# Tuning a nanobody against a DUF4258 protein

The target is a DUF4258 domain-containing protein from Chitinophaga caeni.

Target sequence: MKIIIMSIVVITCLNSGLYSQSMVQQQRIARKMMDTLGLTREKMKRIYNVNISLQELKYEARRQHTNIDSIQVLFQSIENRRDSLYRIIIADSVLFSTYKRKKVQLVSIE

Starting nanobody, numbered sequentially along the chain rather than by an antibody scheme: QVQLQESGGGLVQAGGSLRLSCAASAAIFSDYDMGWYRQAPGKERAAAAAASLGAGTIAADSVKGRFTISRDNAKNTVYLQMNSLKPEDTAVYYCAAFNIDFVLTAYWGQGTQVTVSS

The two are predicted to dock like this:
């Protein structure tokens, strides 16, 4: 049952472009963070796994809410959680501060 | 350097229509969600509508059915069509280039005044 439901969601997201854009974007973010911050490949993989998990929460929030005010409140809480998880993974206060300062560029599509 | 340029604001009677335009550089337009925020007197700036890179749109409940956002990728321009305007829509409207998923604004326009008279 779950495998069938996951397959249907994946196909729908790929057809709409949302799922494929998200996966490509999340991998790009993790690689840009590794390159910019000098992270190990292992830390980059952990960042990618966080990125995918949090993006699934954002997809669910978009399915449940249709107004931009609610979406931004929910997404801000998810971003606060990202910062907590990233602080643990990066494990370096200077590098974490650098990530926060450069976040706009790091998460851009480019 | 001007990175987002709004136009189309003005004075309009209640029930009327107005179309805002926001031109952006190709680099900004290709990299960001585009949208419109508004700030009424004495209120905080709030999102009105957004058009994502993935072709979806989302709006505030207060403007749904009345405001339509669209992108013209060939002209690197986003439009806000505002119909059935009400006095409470009076605000400065700001174009923004932002990342809706990460709740980050990269660029703001300078703003254009919209005034809806009764």
């Amino acid at each position: 049952m779950k495998i069938i439901i996951m397959s249907i969601v994946v196909i729908t997201c790929l057809n709409s472009g949302l799922y494929s854009q998200s996966m490509v974007q999340q991998q790009r973010i993790a690689r840009k963070m590794m390159d910019t911050l000098g992270l190990t490949r292992e830390k980059m993989k952990r960042i990618y796994n966080v990125n995918i998990s949090l993006q699934e929460l954002k997809y669910e929030a978009r399915r449940q809410h249709t107004n931009i005010d609610s979406i931004q409140v929910l997404f801000q809480s998810i971003e606060n959680r990202r910062d907590s998880l990233y602080r643990i993974i990066i494990a370096d206060s200077v590098l974490f501060s650098t990530y926060k300062r450069k976040k706009v560029q790091l998460v851009s599509i480019e | 350097q001007v990175q987002l340029q709004e136009s189309g604001g003005g004075l309009v009677q209640a029930g009327g229509s107005l179309r805002l335009s926001c031109a952006a550089s190709a680099a900004i337009f290709s990299d960001y969600d585009m949208g419109w925020y508004r700030q009424a007197p004495g209120k905080e700036r709030a999102a009105a509508a957004a058009a994502s890179l993935g072709a979806g749109t989302i709006a505030a409940d207060s403007v749904k059915g009345r405001f339509t956002i669209s992108r013209d990728n060939a002209k690197n321009t986003v439009y806000l069509q505002m119909n059935s305007l009400k006095p409470e829509d009076t605000a400065v409207y700001y174009c923004a280039a932002f990342n809706i998923d990460f709740v980050l604004t990269a660029y703001w326009g300078q703003g254009t005044q919209v005034t809806v008279s009764s």

All structures and binding outcomes here are computed predictions, with no measurements behind them.

## Charged positions in CDR3 and CDR1

Step 1 makes the substitution Asp101Asn in the binder's CDR3. Asp101 forms a salt bridge with target Arg62, and its backbone hydrogen-bonds to target Lys58. The variant's predicted affinity probably sinks below that of the starting design, which remains the current lead. Asn101 keeps the backbone bond and gains a hydrogen bond to target Gln55, but the salt bridge disappears, the binder shifts, and its Ala47 leaves target Ile68. A neutral amide seems a poor replacement for the charge pair.

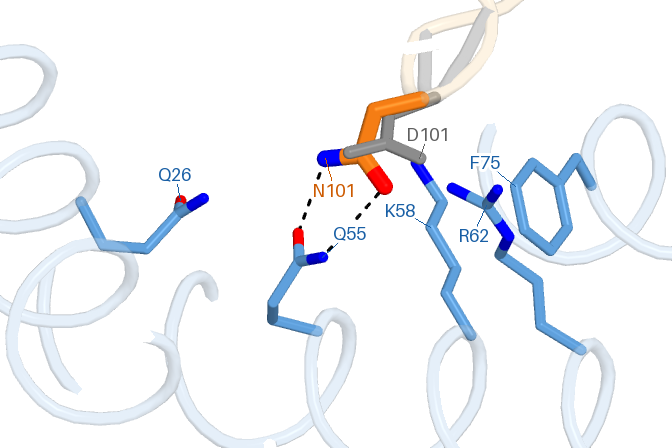
Asp101Asn near target Gln55, Lys58 and Arg62, with the old side chain gray, the new one orange and target residues blue. In every panel, a dashed line is a polar contact in that particular model; some don't hold up in repeat predictions, and the text doesn't count them.

Step 2 tries the same chemistry in CDR1 with Asp31Asn, where the aspartate rests against target Glu110. With it in place, the modelled binder plausibly binds better. Asn31 still touches Glu110, and binder Lys64 gains contact with target Asn67. The likely benefit is relief of repulsion between neighbouring carboxylates, with little change in shape. This variant becomes the current lead.

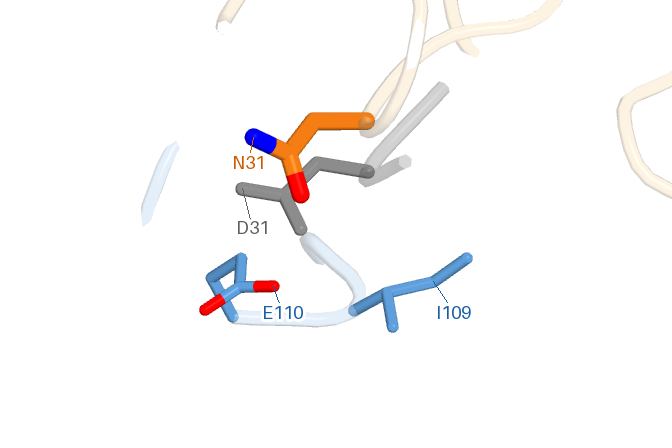
Asp31Asn beside target Ile109 and Glu110.

## The middle of CDR3

Step 3 introduces Phe102Val. The binder's phenylalanine lies against target Ile29, Glu79, Arg82 and Val107. The computed verdict is a large impairment, and the binder can no longer be placed reliably. Valine is hydrophobic too, but probably too short to span the nonpolar side chains and the carbon stems of the charged ones.

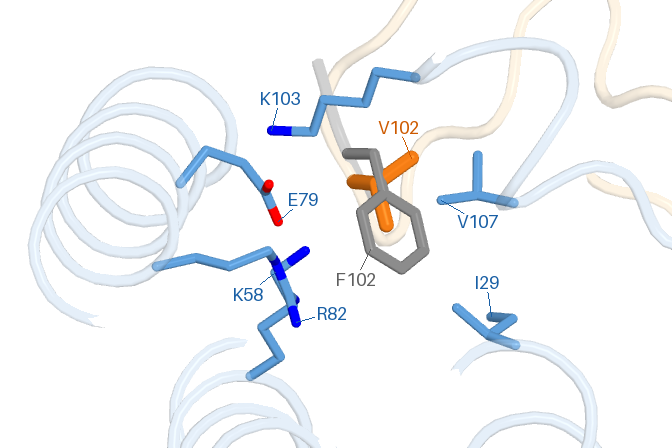
Phe102Val among target Ile29, Glu79, Arg82 and Val107.

Step 4 pairs Phe102Val with Tyr32Leu, replacing a CDR1 tyrosine that touches target Val104. The variant is expected to bind far less avidly than the current lead. No dependable complex emerges. Phe102Val already does this alone, so the pair says little about Leu32.

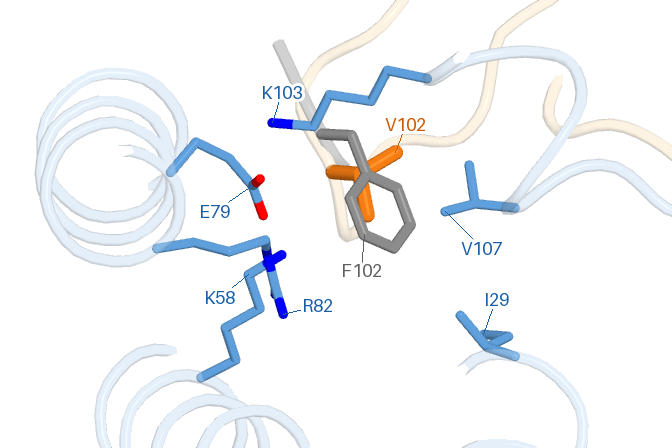
The Phe102Val substitution of the pair, with target Ile29, Glu79, Arg82 and Val107.

Step 5 returns to Asp101Asn, now alongside Asn31, again removing the charge that pairs with target Arg62. Predicted binding is severely impaired. This time the binder's position is uncertain altogether, which supports a role for the salt bridge and suggests that a substitution's cost can depend on its background.

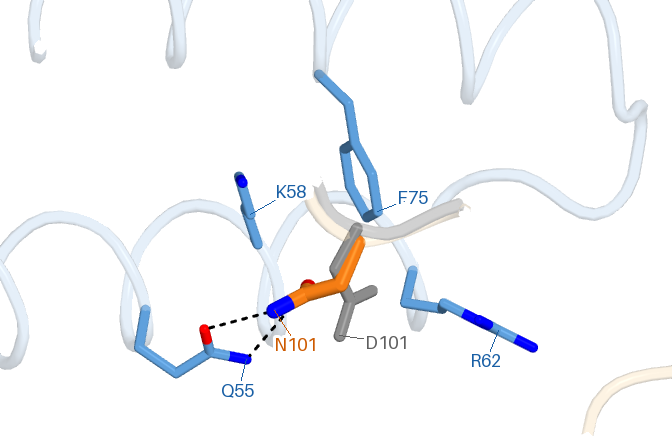
Asp101Asn with target Gln55, Lys58, Arg62 and Phe75.

## CDR1 and neighbouring loops

Step 6 tests Asn31Trp at the position touching target Glu110. The substitution is predicted to leave the binder less able to bind than the current lead. Trp31 still meets Glu110 and finds no new partner. The contacts do not explain the loss, though the bulky ring may suit this polar spot less than a small amide does.

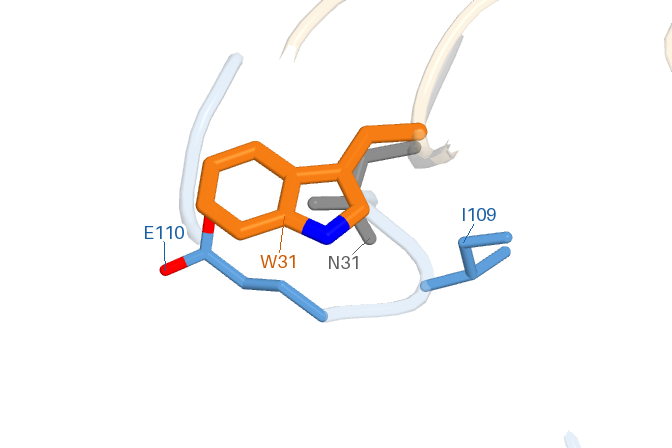
Asn31Trp beside target Ile109 and Glu110.

Step 7 combines Asn31His and Tyr32Ile, whose original residues touch target Glu110 and Val104, respectively. Computed affinity probably falls far below the current lead's. There is no trustworthy arrangement to inspect, and neither substitution can be blamed separately.

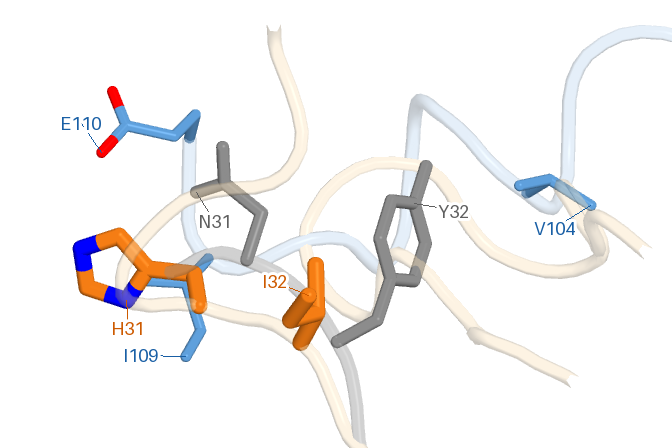
Asn31His and Tyr32Ile laid onto the earlier design's pose, with target Val104, Ile109 and Glu110.

Step 8 makes Ser52Phe in CDR2, where the serine has no lasting contact with the target. With phenylalanine in place, the modelled binder plausibly binds worse. The ring finds no stable partner either, although binder Asn31 gains a hydrogen bond to target Glu110. These contacts leave the decline unexplained.

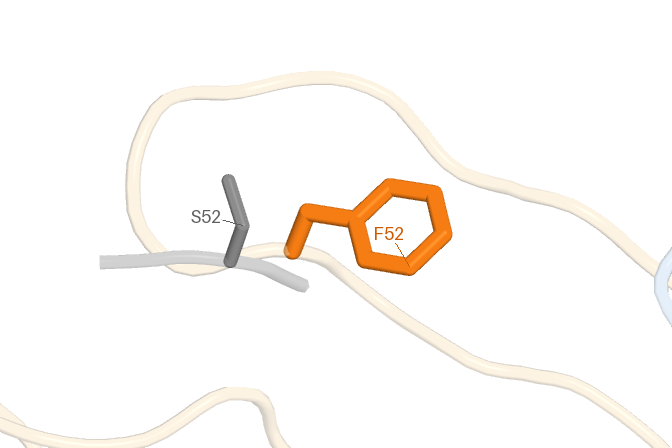
Ser52Phe, with no target residue near enough to draw.

Step 9 joins Tyr32Phe with Phe98His. Tyr32 leans on target Val104, while Phe98 in CDR3 only grazes target Gln72. The predicted verdict is a large impairment, with no well-defined complex. Losing the hydroxyl or making position 98 more polar might disturb the loops, but their effects cannot be separated.

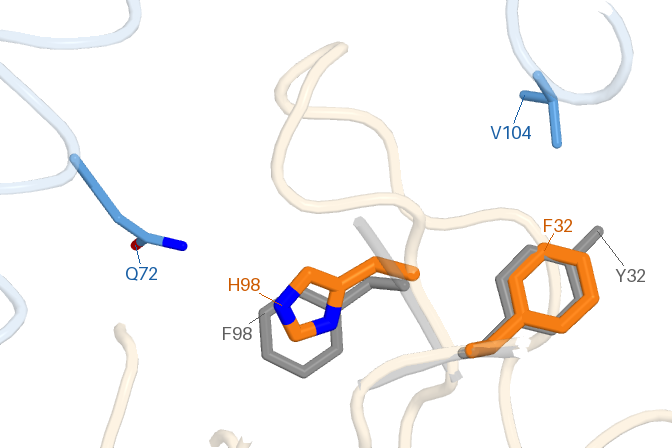
Tyr32Phe and Phe98His laid onto the earlier design's pose, with target Gln72 and Val104.

## The CDR2 and CDR3 contact patches

Step 10 makes Ile58Leu in CDR2, where isoleucine contacts target Thr66, Asn67, Ile68 and Ile71. The variant is expected to bind more avidly than the current lead. Leu58 touches only Thr66 and Ile68 of that patch, so added contact is not the explanation. Its different branching may simply fit more comfortably. The current lead now carries Asn31 and Leu58.

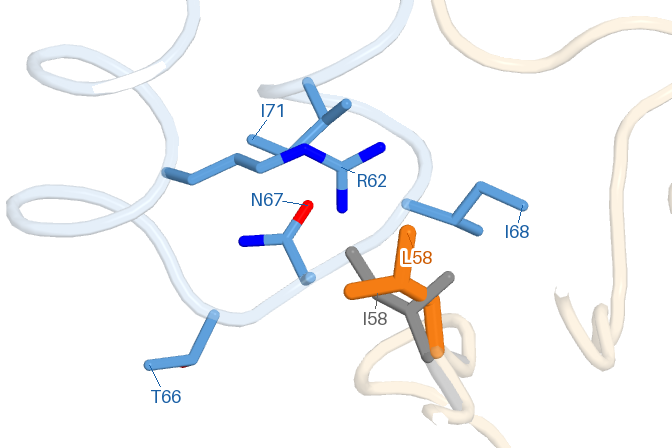
Ile58Leu beside target Thr66, Asn67, Ile68 and Ile71.

Step 11 tries Phe102Leu. In the current lead, the ring touches target Lys103 as well as Ile29, Glu79, Arg82 and Val107. Computed binding is greatly impaired. Leu102 retains only Val107, and binder Leu53 loses target Ile109. Even this larger aliphatic group apparently cannot cover the surface that a flat ring does.

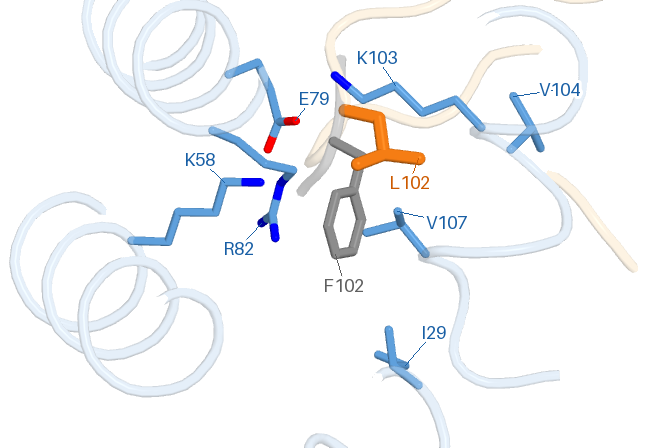
Phe102Leu among target Ile29, Glu79, Arg82, Lys103 and Val107.

Step 12 combines Ser30Val and Ala59Gly. Ser30 brushes target Ile109, and Ala59 shares a backbone-to-backbone hydrogen bond with target Ile68. The pair is predicted to leave the binder less able to bind. Gly59 keeps that bond, but Val30 has no persistent partner, binder Leu53 loses target Ile109, and binder Lys64 loses its hydrogen bonds to target Thr66. Glycine may loosen this stretch, though valine could also be responsible.

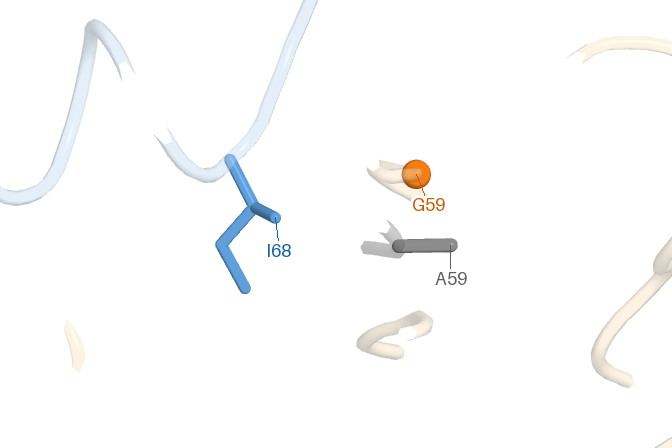
The Ala59Gly substitution of the pair, beside target Ile68.

Step 13 introduces Phe102Glu, replacing the ring that reaches from target Ile29 to Val107. Predicted affinity probably drops far below the current lead's, and the binder finds no reliable placement. Although target Arg82 and Lys103 are nearby, a carboxylate likely sacrifices nonpolar packing and may be repelled by target Glu79.

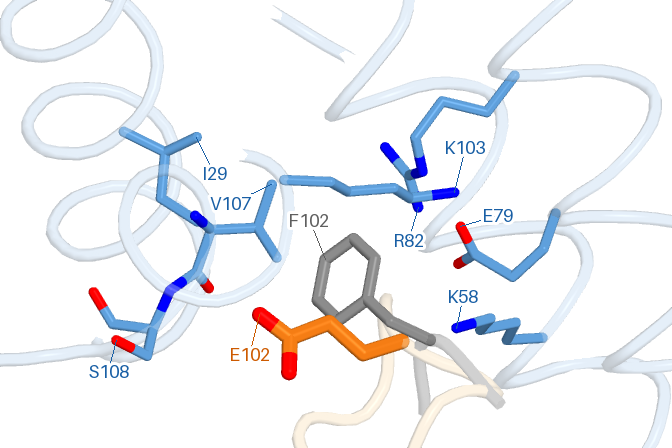
Phe102Glu among target Ile29, Glu79, Arg82, Lys103 and Val107.

Step 14 applies Asp101Trp and Phe102Asp, changing both the partner of target Arg62 and the adjacent ring. With both in place, the modelled binder plausibly binds far worse. No convincing complex results. Moving the negative charge along by one residue apparently cannot make up for losing both original side chains.

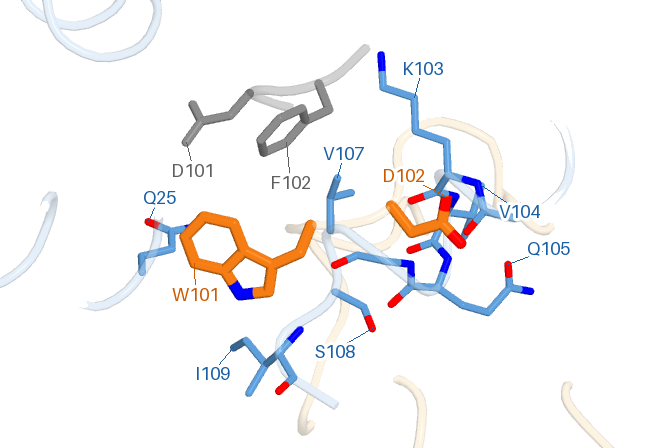
Asp101Trp and Phe102Asp laid onto the earlier design's pose, with target Gln25 and Lys102 through Ile109.

## Aromatic residues facing the target's C-terminal end

Step 15 tests Tyr32Leu alone. In the current lead, the tyrosine only skims target Val104 and Ser108. The computed verdict is impairment. Leu32 makes no sustained contact, and binder Ile100 loses target Phe75, suggesting that the tyrosine helps hold CDR3 in position.

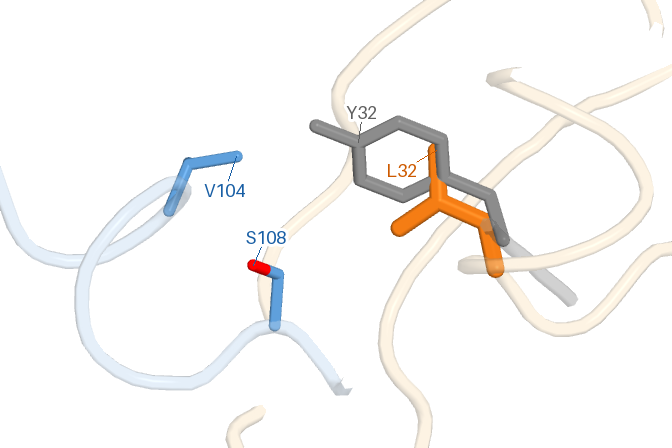
Tyr32Leu near target Val104 and Ser108.

Step 16 makes Phe102Met, putting a flexible chain where the ring meets target Ile29, Glu79, Arg82, Lys103 and Val107. The variant is expected to bind far less avidly than the current lead. Met102 keeps Glu79, Arg82 and Val107 but misses the others, and binder Leu53 loses target Ile109. Length and hydrophobicity seem insufficient without a broad, rigid face.

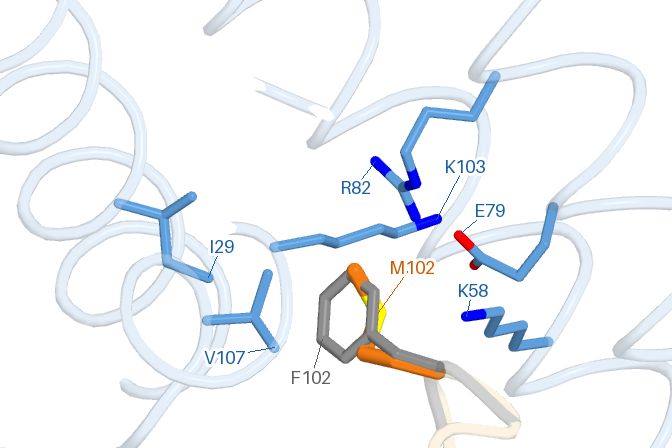
Phe102Met among target Ile29, Glu79, Arg82, Lys103 and Val107.

Step 17 offers those same target residues a smaller, polar ring through Phe102His. Predicted binding is impaired, though less severely than with the other replacements here. His102 holds target Glu79, Lys103 and Val107 but loses Ile29 and Arg82. Flatness probably preserves part of the fit, while phenylalanine's larger nonpolar face completes it.

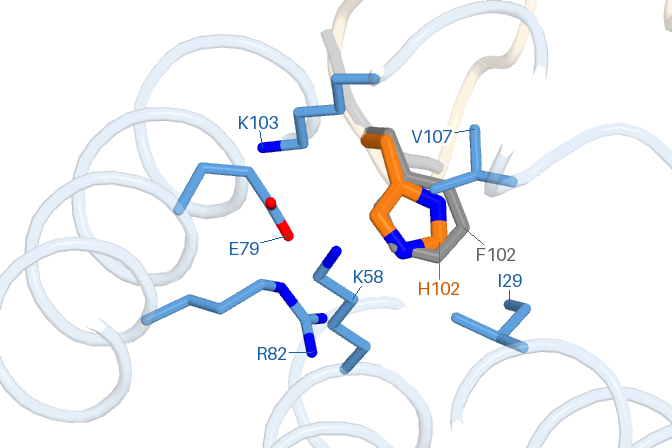
Phe102His among target Ile29, Glu79, Arg82, Lys103 and Val107.

## Around target Arg62, Ile68 and Phe75

Step 18 combines Ala59Leu and Ile100Leu. Ala59 bonds through its backbone to target Ile68, and Ile100 rests on target Phe75. The pair is predicted to leave the binder better able to bind. Both interactions persist, while binder Leu53 loses target Ile109, so the contacts do not account for the gain. A better hydrophobic fit is possible, but neither leucine can take the credit alone. Both join the current lead.

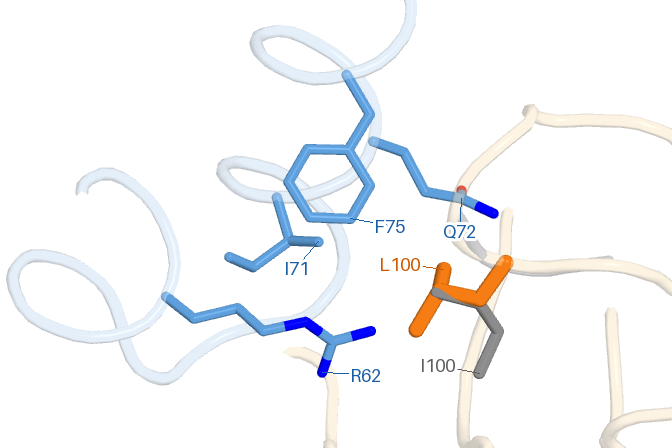
The Ile100Leu substitution of the pair, with target Arg62, Ile71, Gln72 and Phe75.

Step 19 pairs Tyr32Leu with Asp101Arg. Tyr32 lightly touches target Val104 and Ser108, and Asp101 engages target Lys58 and Arg62. Computed affinity probably sinks far below the current lead's, and the binding geometry becomes uncertain. Arg101 would bring a positive charge toward an already positive patch, but Tyr32Leu is unfavorable alone and may share the blame.

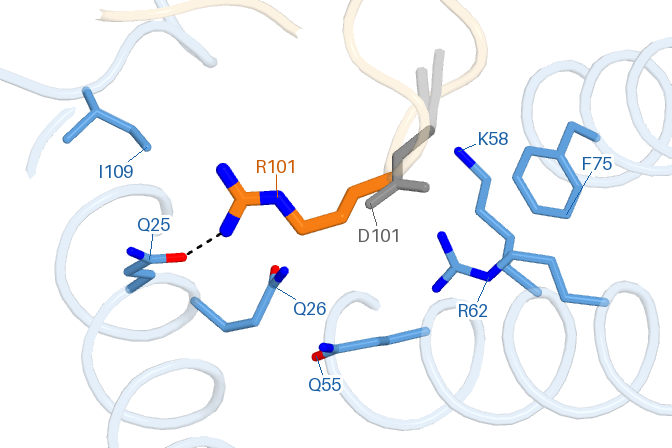
The Asp101Arg substitution of the pair, with target Gln55, Lys58, Arg62 and Phe75.

## The whole interface

The best design is the lead from step 18, carrying Asp31Asn, Ile58Leu, Ala59Leu and Ile100Leu. It is predicted to bind far better than the starting nanobody, and its interface is modelled with confidence.

Final sequence: QVQLQESGGGLVQAGGSLRLSCAASAAIFSNYDMGWYRQAPGKERAAAAAASLGAGTLLADSVKGRFTISRDNAKNTVYLQMNSLKPEDTAVYYCAAFNLDFVLTAYWGQGTQVTVSS

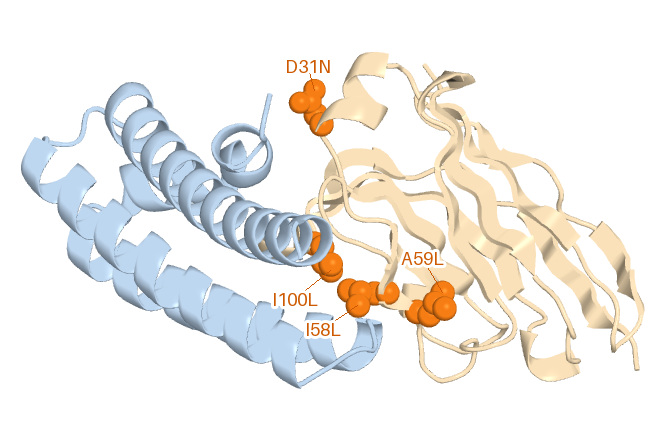
The final complex, with the target pale blue, the binder pale orange and the side chains that differ from the start as orange spheres.

The predictions favor a CDR3 with phenylalanine at 102, spread across target Ile29, Glu79, Arg82, Lys103 and Val107, and aspartate at 101, paired with target Arg62. Hydrophobic residues flank them: Leu100 and Val103 meet target Phe75, and Leu104 meets target Lys103 and Val104. In CDR1, they favor a small neutral amide at 31 beside target Glu110, and keeping tyrosine at 32.

Around target Ile68, the preferred binder has leucine at 58 and a backbone hydrogen bond from 59, where leucine is supported only together with Leu100. The framework adds contacts that no substitution tests directly: Tyr37 with target Gln72, Ala47 with target Ile68, Asp61 with target Asn67, and Lys64 with target Thr66 and Asn67.

The predictions disfavor aliphatic, acidic or smaller polar side chains at binder position 102, loss of the negative charge at 101, and bulky aromatics at 31 or 52. They reward modest changes around a preserved Asp101 and Phe102.